Scientist: The target is a tetratricopeptide repeat protein from Reichenbachiella sp., possibly one domain of it: KGEYLQAIETFKSGPQSEMTPVYQAMCYLKTDQVNKAIEHLNEALGSSHLIVNQTAEWYLALAYLKENKVNKAQGLLKKITTEKQLYYKQALEILNKIS
The starting binder, a nanobody numbered sequentially along its chain, is: QVQLQESGGGLVMTGGSLRLSCAVSGRTSSLEAMAWFRQAPGKEREFVSGMDLKSGSTYSADSVKDRFTISRDKTKNTVYLQMNSLKPEDTAVYYCAAAYVFFADDIGDLEDYKYWGQGTQVTVSS

The predicted pose of the binder on its target:
Amino acid sequence: KGEYLQAIETFKSGPQSEMTPVYQAMCYLKTDQVNKAIEHLNEALGSSHLIVNQTAEWYLALAYLKENKVNKAQGLLKKITTEKQLYYKQALEILNKIS
Amino acid sequence: QVQLQESGGGLVMTGGSLRLSCAVSGRTSSLEAMAWFRQAPGKEREFVSGMDLKSGSTYSADSVKDRFTISRDKTKNTVYLQMNSLKPEDTAVYYCAAAYVFFADDIGDLEDYKYWGQGTQVTVSS
């Protein structure tokens, strides 16, 4: 139920072209092309739209975990949690598992 | 979307001082980190000094931390590197770099910086 609300908010509040790099990064993460995913996520981080930025930061944290760059992932997950960003509950769950 | 332009380089005697400037333009509101790197002939580009743009906290390489100071004028969107007590080993092209994410333990990691200036030459003579 919450995932549907998040998806609806993403579609309503941002232009779809700004989410394109995030969708590309998700595909690259699924196919184990982590460096390409990070490139697209960095492009998305330039967006002025808050939801695009927060989604990009979340997937960037996941990308760094996949590369075993735990320090960078922890930094992002702590930021996401402290700022109560879109994915803060999921970020907190991961932080509890890796600390 | 973000442009960086360094200035202030030049020739200086050992023991002298220089102040480098990096003018930042474009979509700057999402930037979280800025840093200075340098590259001497035949060497790899290395971290000099950096700043967390949100907190204002600064970080410097051990070789320069008592001599170089990074600062920012937020009203002019400009970051500075004050270089004092210059040595011939400081001779290099100095680059300004910017990133959308600040990593406290990895501020010197070149791969995190998306935007770079063209560089300004600093030459320290004896």
Where do they meet?

Colleague: On a mostly helical face of the target. In the model, binder CDR3 does most of the work. Tyr100 lies on target Leu45 and Gly46, Val101 on Leu76, and Phe103 on Tyr64, Lys72 and Leu76. Binder Asp109 and Asp112 form salt bridges with target Lys72, and Glu111 with Lys69. From CDR1, Glu32 pairs with target Lys79 and Arg27 reaches Gly46; from CDR2, Lys54 pairs with Glu83. All of this, structures and binding effects alike, is calculated; none of it has been measured.

Scientist: With that design as the reference, how does S30G + D112S affect how well the binder recognises the target? Ser30, in CDR1, lies lightly against target Leu45, Gly46, Ser47 and Asn53, while Asp112 holds Lys72.

Colleague: Recognition is predicted to suffer, so the reference stays. The model finds no dependable placement for either new residue. Ser112 has no charge to offer Lys72, which probably hurts, but the two mutations can't be separated.

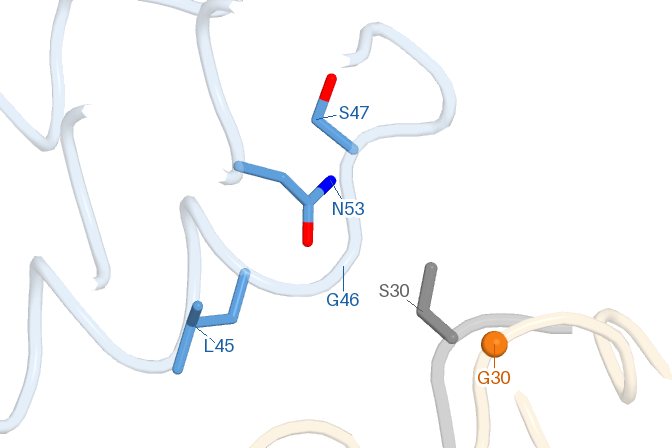
S30G laid onto the earlier design's pose, with the old side chain gray, the new one orange and target Leu45, Gly46, Ser47 and Asn53 blue. Each close-up shows one of several predicted models, with close polar atoms joined by dashes; some don't hold up in repeat predictions, and the text doesn't count them.

Scientist: Does V101T + D112T improve or worsen binding? Val101 sits on target Leu76, and Asp112 again pairs with Lys72.

Colleague: It worsens it, according to the prediction, and the reference is unchanged. Neither threonine settles reliably. Threonine is close to valine in size but more polar, so it likely suits Leu76 less well, and at 112 it gives up the negative charge.

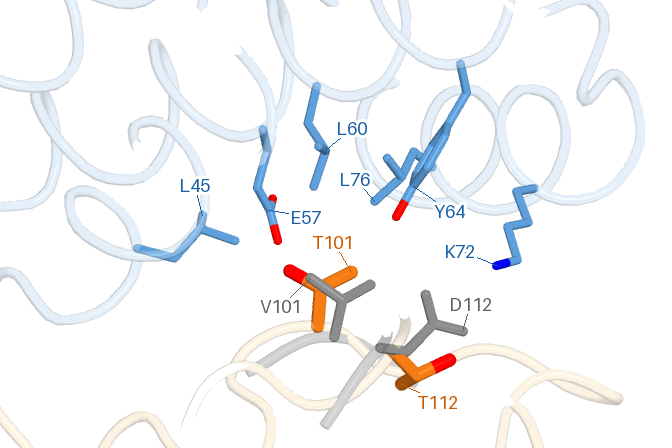
V101T and D112T, with target Leu45, Glu57, Leu60, Tyr64, Lys72 and Leu76.

Scientist: Should V101Y + F103Y be considered a downgrade from the reference? Val101 touches target Leu76; Phe103 covers Tyr64, Lys72 and Leu76.

Colleague: Yes, a predicted downgrade, and it is set aside. The modelled contacts of both tyrosines are uncertain. A bulky ring at 101 may be too large for its place, and at 103 the added hydroxyl brings polarity to a largely greasy contact. Which matters more is unknown.

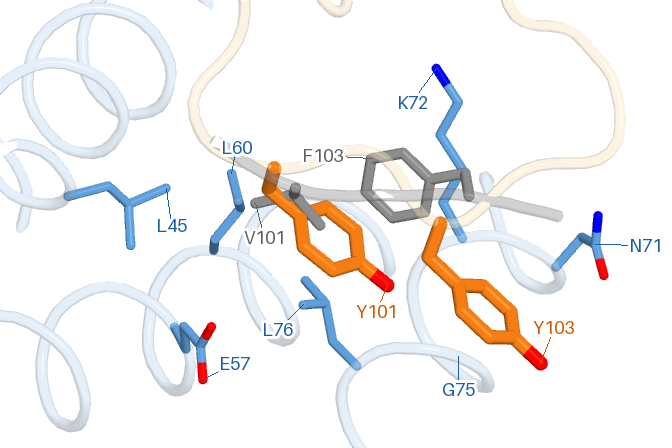
V101Y and F103Y, with target Leu45, Glu57, Leu60, Asn71, Lys72, Gly75 and Leu76.

Scientist: What does Y100R + K114L do to recognition? Tyr100 rests on target Leu45 and Gly46, and Lys114, at the far end of CDR3, just brushes Asn42 and Glu43.

Colleague: Recognition is expected to suffer, and the reference holds. Neither replacement has a trustworthy position. Arginine swaps an aromatic ring for a charge beside Leu45, while leucine removes a positive charge near Glu43; either could contribute.

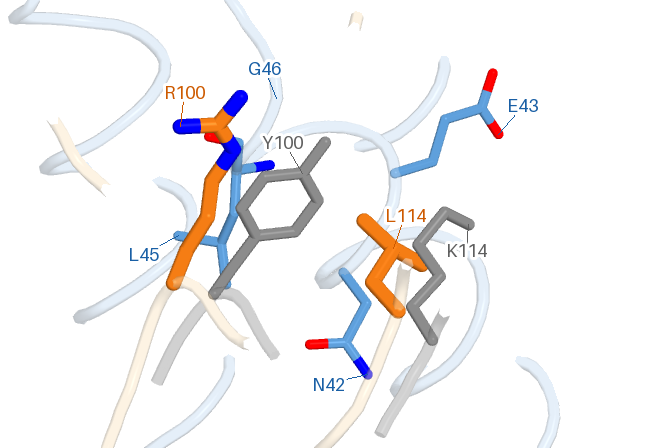
Y100R and K114L, with target Asn42, Glu43, Leu45 and Gly46.

Scientist: Does F103E, on its own, improve or worsen binding? Phe103 is the ring against target Tyr64, Lys72 and Leu76.

Colleague: It worsens it in the prediction, so phenylalanine stays. Glu103 has no well-defined contacts. A negative charge might have been welcome near Lys72, but it apparently doesn't make up for the lost aromatic surface against Tyr64 and Leu76.

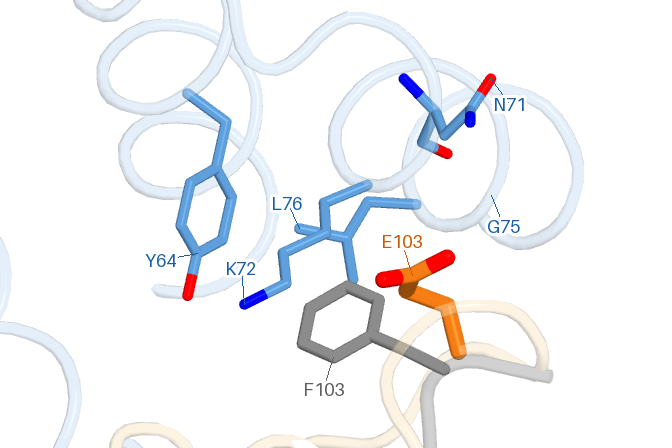
F103E laid onto the earlier design's pose, with target Tyr64, Asn71, Lys72, Gly75 and Leu76.

Scientist: Is Y100V + D112L a downgrade? Tyr100 is the residue on target Leu45 and Gly46, and Asp112 the partner of Lys72.

Colleague: Yes, a downgrade by prediction; the reference remains. The model can't place either side chain with confidence. Valine is greasy but much smaller than tyrosine, and leucine can't pair with a lysine. The loss may come from one or both.

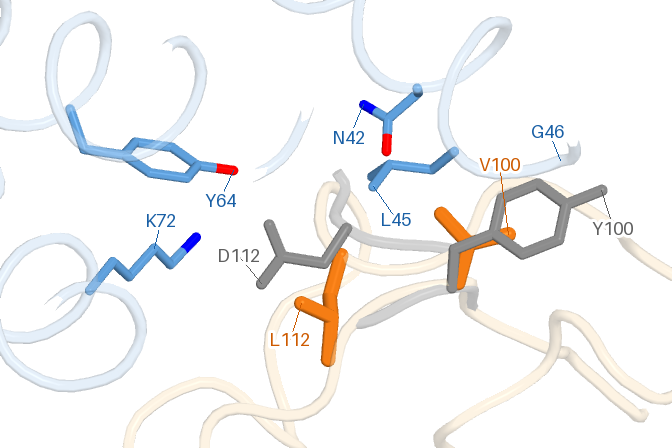
Y100V and D112L laid onto the earlier design's pose, with target Asn42, Leu45, Gly46, Tyr64 and Lys72.

Scientist: How does F103S + D109L change recognition? Phe103 covers target Tyr64, Lys72 and Leu76, and Asp109 forms a salt bridge with Lys72.

Colleague: Recognition is predicted to suffer, and neither mutation is kept. No firm contacts emerge for them. Serine is small and polar where a large ring sat, and leucine drops the charge facing Lys72, so both changes plausibly cost something.

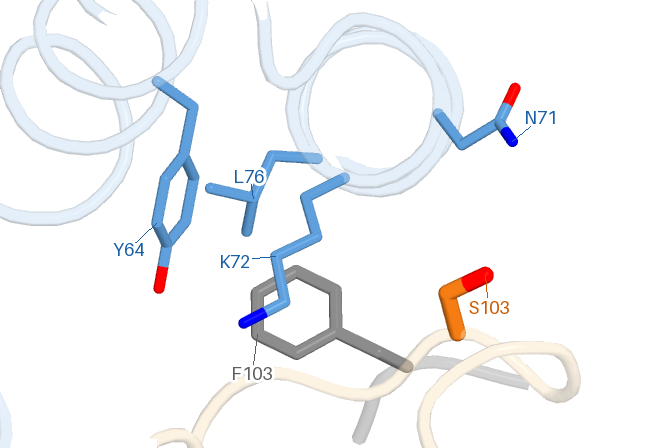
F103S, with target Tyr64, Asn71, Lys72 and Leu76.

Scientist: Does Y100T + D109Q improve or worsen binding? The old residues touch target Leu45 and Gly46 from position 100, and Lys72 from 109.

Colleague: It worsens it, the model suggests, so the reference stands. Both new side chains are poorly resolved. Glutamine is polar but uncharged, so it can't replace the salt bridge, and threonine lacks tyrosine's ring. Their shares can't be told apart.

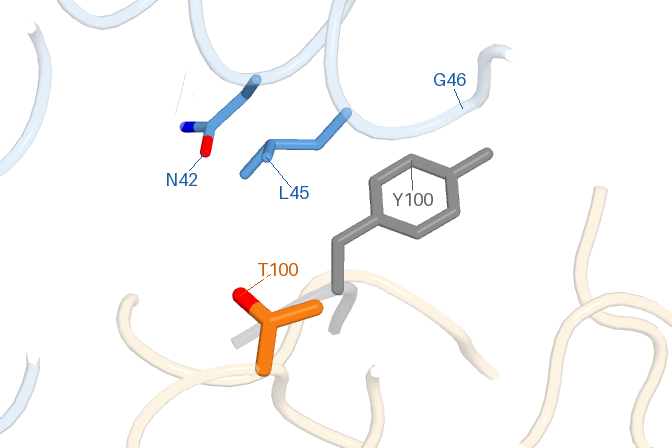
Y100T, with target Asn42, Leu45 and Gly46.

Scientist: Then Y100Q alone: is it a downgrade? Tyr100 still lies on target Leu45 and Gly46.

Colleague: Yes, a predicted downgrade, and here position 100 is isolated. Gln100 finds no reliable position. It has reasonable length but no aromatic ring, which suggests that the ring matters beside Leu45.

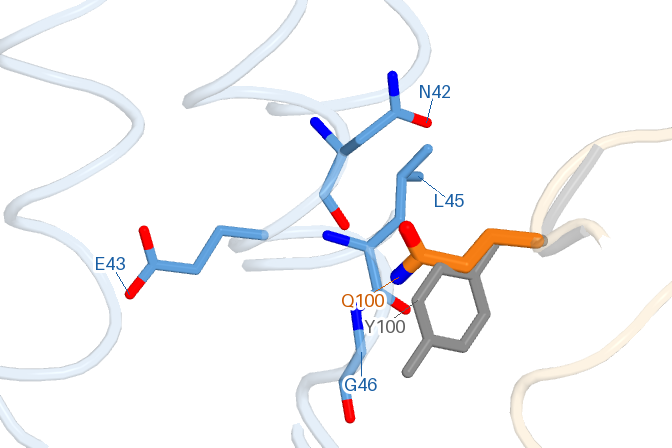
Y100Q laid onto the earlier design's pose, with target Asn42, Glu43, Leu45 and Gly46.

Scientist: How does S57T + V101I affect recognition? Ser57, in CDR2, has no steady target contact, and Val101 touches Leu76.

Colleague: Recognition is predicted to improve, so both mutations are carried forward into a new reference. Ile101 now reaches target Leu45 as well as Leu76, and the Lys114 side chain hydrogen-bonds to the backbone of Asn42 and Glu43. Thr57 still touches nothing steadily. Isoleucine's extra greasy bulk is the likelier help, though the pair was never split.

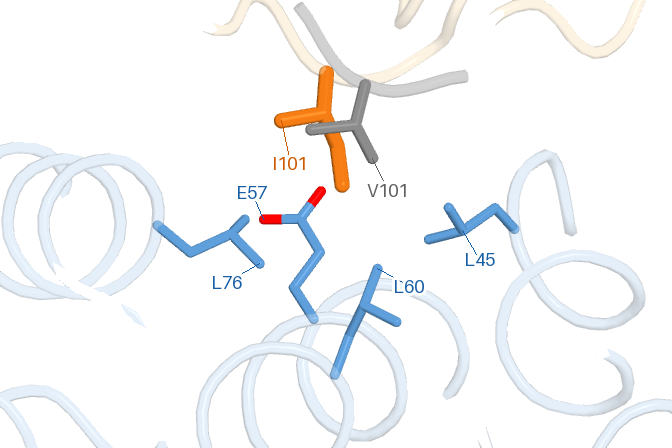
V101I, with target Leu45, Glu57, Leu60 and Leu76.

Scientist: Against that new reference, does E32R + D109A improve or worsen binding? Glu32 pairs with target Lys79, though close to the like-charged Glu83, and Asp109 pairs with Lys72.

Colleague: It worsens it, and by a large margin in the prediction. The reference keeps both acids. Neither new residue is placed dependably. Arginine would bring positive charge towards Lys79, and alanine has none for Lys72, so losing two charge pairings at once is a reasonable explanation.

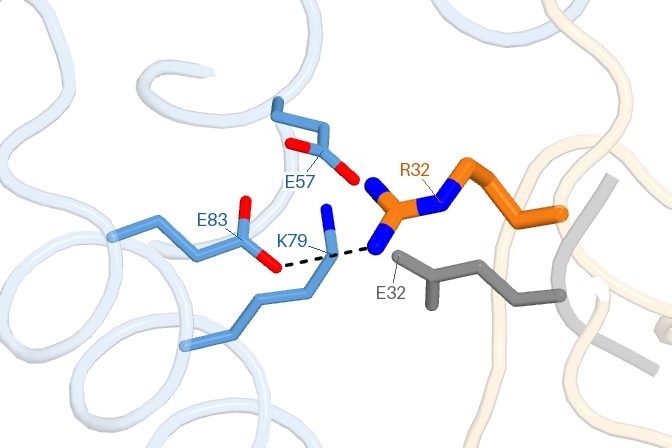
E32R, with target Glu57, Lys79 and Glu83.

Scientist: Is K54R + Y100F a downgrade? Lys54, in CDR2, forms a salt bridge with target Glu83, and Tyr100 sits on Leu45 and Gly46.

Colleague: Yes, a downgrade as modelled, so neither is adopted. Yet Arg54 keeps the Glu83 salt bridge, now with like-charged Lys79 close by, and Phe100 still covers Leu45 and Gly46. Lys114 loses hydrogen bonds to the backbone of Glu43 and Leu45. The contacts explain this only partly; the missing tyrosine hydroxyl may matter.

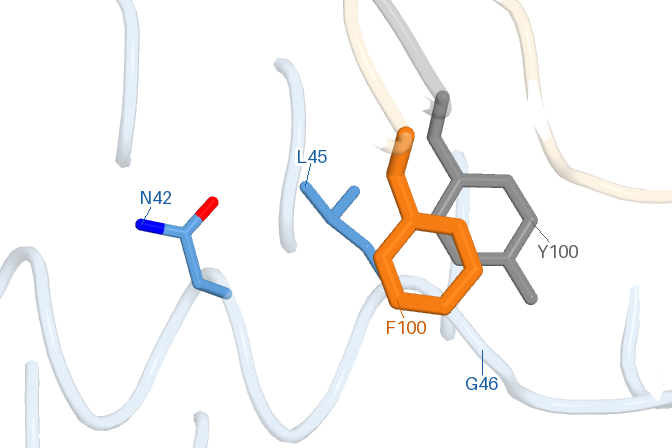
Y100F, with target Asn42, Leu45 and Gly46.

Scientist: What does S30K alone do to recognition? In the current reference, Ser30 makes no steady contact with the target.

Colleague: Recognition is predicted to improve, and S30K joins the reference. Lys30 lies against target Gly46 and Asn53, probably because it is long enough to reach them. Nearby, Arg27 gains a salt bridge with Glu18, and the Gln1 side chain hydrogen-bonds to the backbone of Glu43.

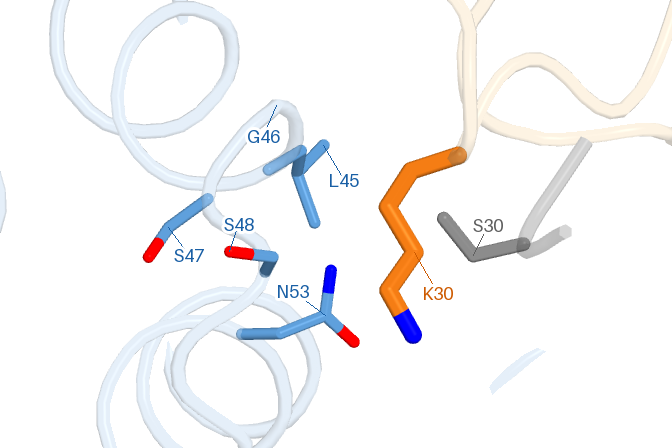
S30K, with target Leu45, Gly46, Ser47, Ser48 and Asn53.

Scientist: Does S29L + I107V improve or worsen binding? Neither Ser29, in CDR1, nor Ile107, in CDR3, has a steady target contact.

Colleague: It improves it, according to the prediction, and both are carried forward. The contacts don't really explain why: Leu29 only grazes target Ser48, Val107 touches nothing steadily, and Lys54 even loses its salt bridge with Glu83. Credit can't be divided between them.

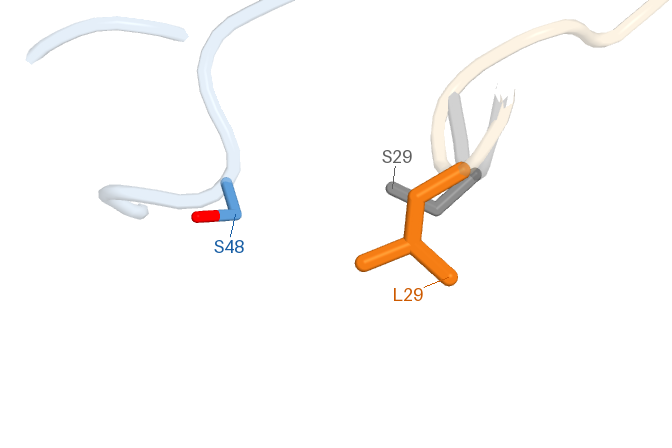
S29L, with target Ser48.

Scientist: From this updated reference, is Y100S a downgrade? Tyr100 still covers target Leu45 and Gly46.

Colleague: Yes, and a large one in the prediction; tyrosine stays. Ser100 has no clear resting place. Being small and polar, it probably leaves much of the tyrosine's contact surface unfilled.

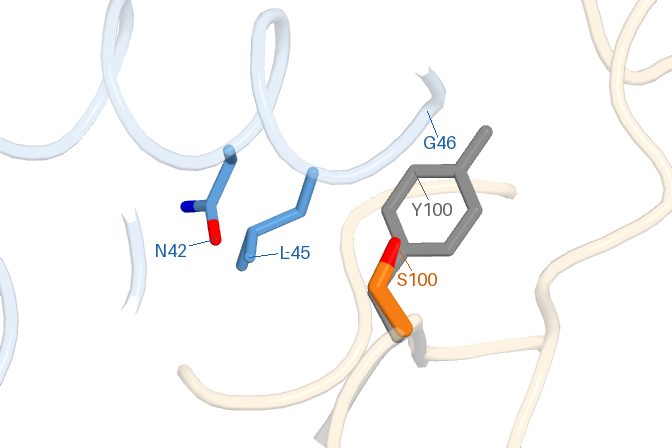
Y100S, with target Asn42, Leu45 and Gly46.

Scientist: And how does R27T + E32W affect recognition? Arg27 now pairs with target Glu18, while Glu32 pairs with Lys79 despite sitting near Glu57.

Colleague: Recognition is predicted to suffer badly, and the reference is retained. Neither substitute has a credible pose. Both are uncharged, so the likely cost is two salt bridges, in unknown proportion.

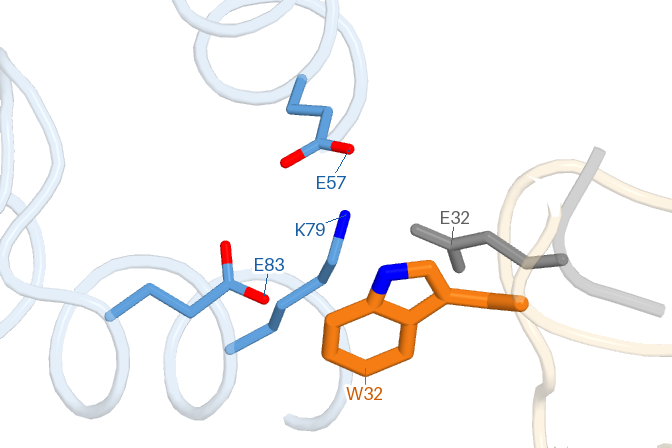
E32W, with target Glu57, Lys79 and Glu83.

Scientist: So which design is best overall?

Colleague: The reference carrying S29L + S30K + S57T + V101I + I107V, predicted to be far better than the start: QVQLQESGGGLVMTGGSLRLSCAVSGRTLKLEAMAWFRQAPGKEREFVSGMDLKSGTTYSADSVKDRFTISRDKTKNTVYLQMNSLKPEDTAVYYCAAAYIFFADDVGDLEDYKYWGQGTQVTVSS

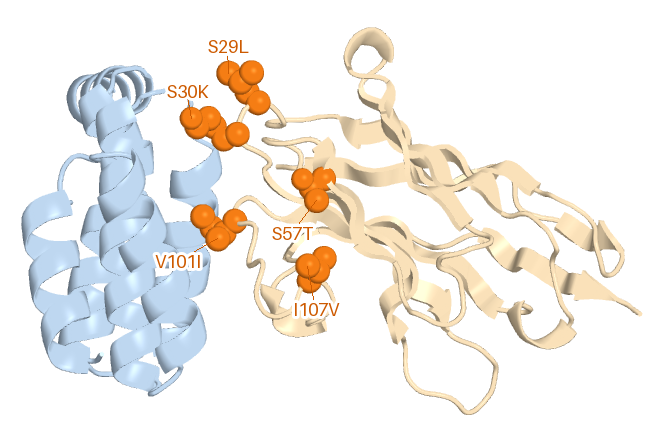
The whole final complex, target pale blue and binder pale orange, with the side chains that differ from the start as orange spheres.

Scientist: What does this target want from a binder, then?

Colleague: The predictions favor a greasy, partly aromatic centre ringed by matched charges. Position 100 wants tyrosine, against target Leu45 and Gly46: glutamine and serine each fail alone, and even phenylalanine does worse, though alongside K54R. Position 103 wants phenylalanine over Tyr64, Lys72 and Leu76; glutamate alone is worse, and tyrosine and serine lose in pairs. Position 101 seems to suit a mid-sized aliphatic such as isoleucine, rather than threonine or tyrosine, though every test there was paired.

Around that centre, acids at 109 and 112 face Lys72, and Glu32 faces Lys79. Every replacement tried there loses, but always with a partner mutation, so the lesson is likely rather than proven. Glu111, opposite Lys69, is untested. In CDR1, a long lysine at 30 helps on its own, and Arg27 is worth keeping for Glu18. What to avoid is small or polar residues in the greasy centre, and neutral or positive ones facing the target's lysines.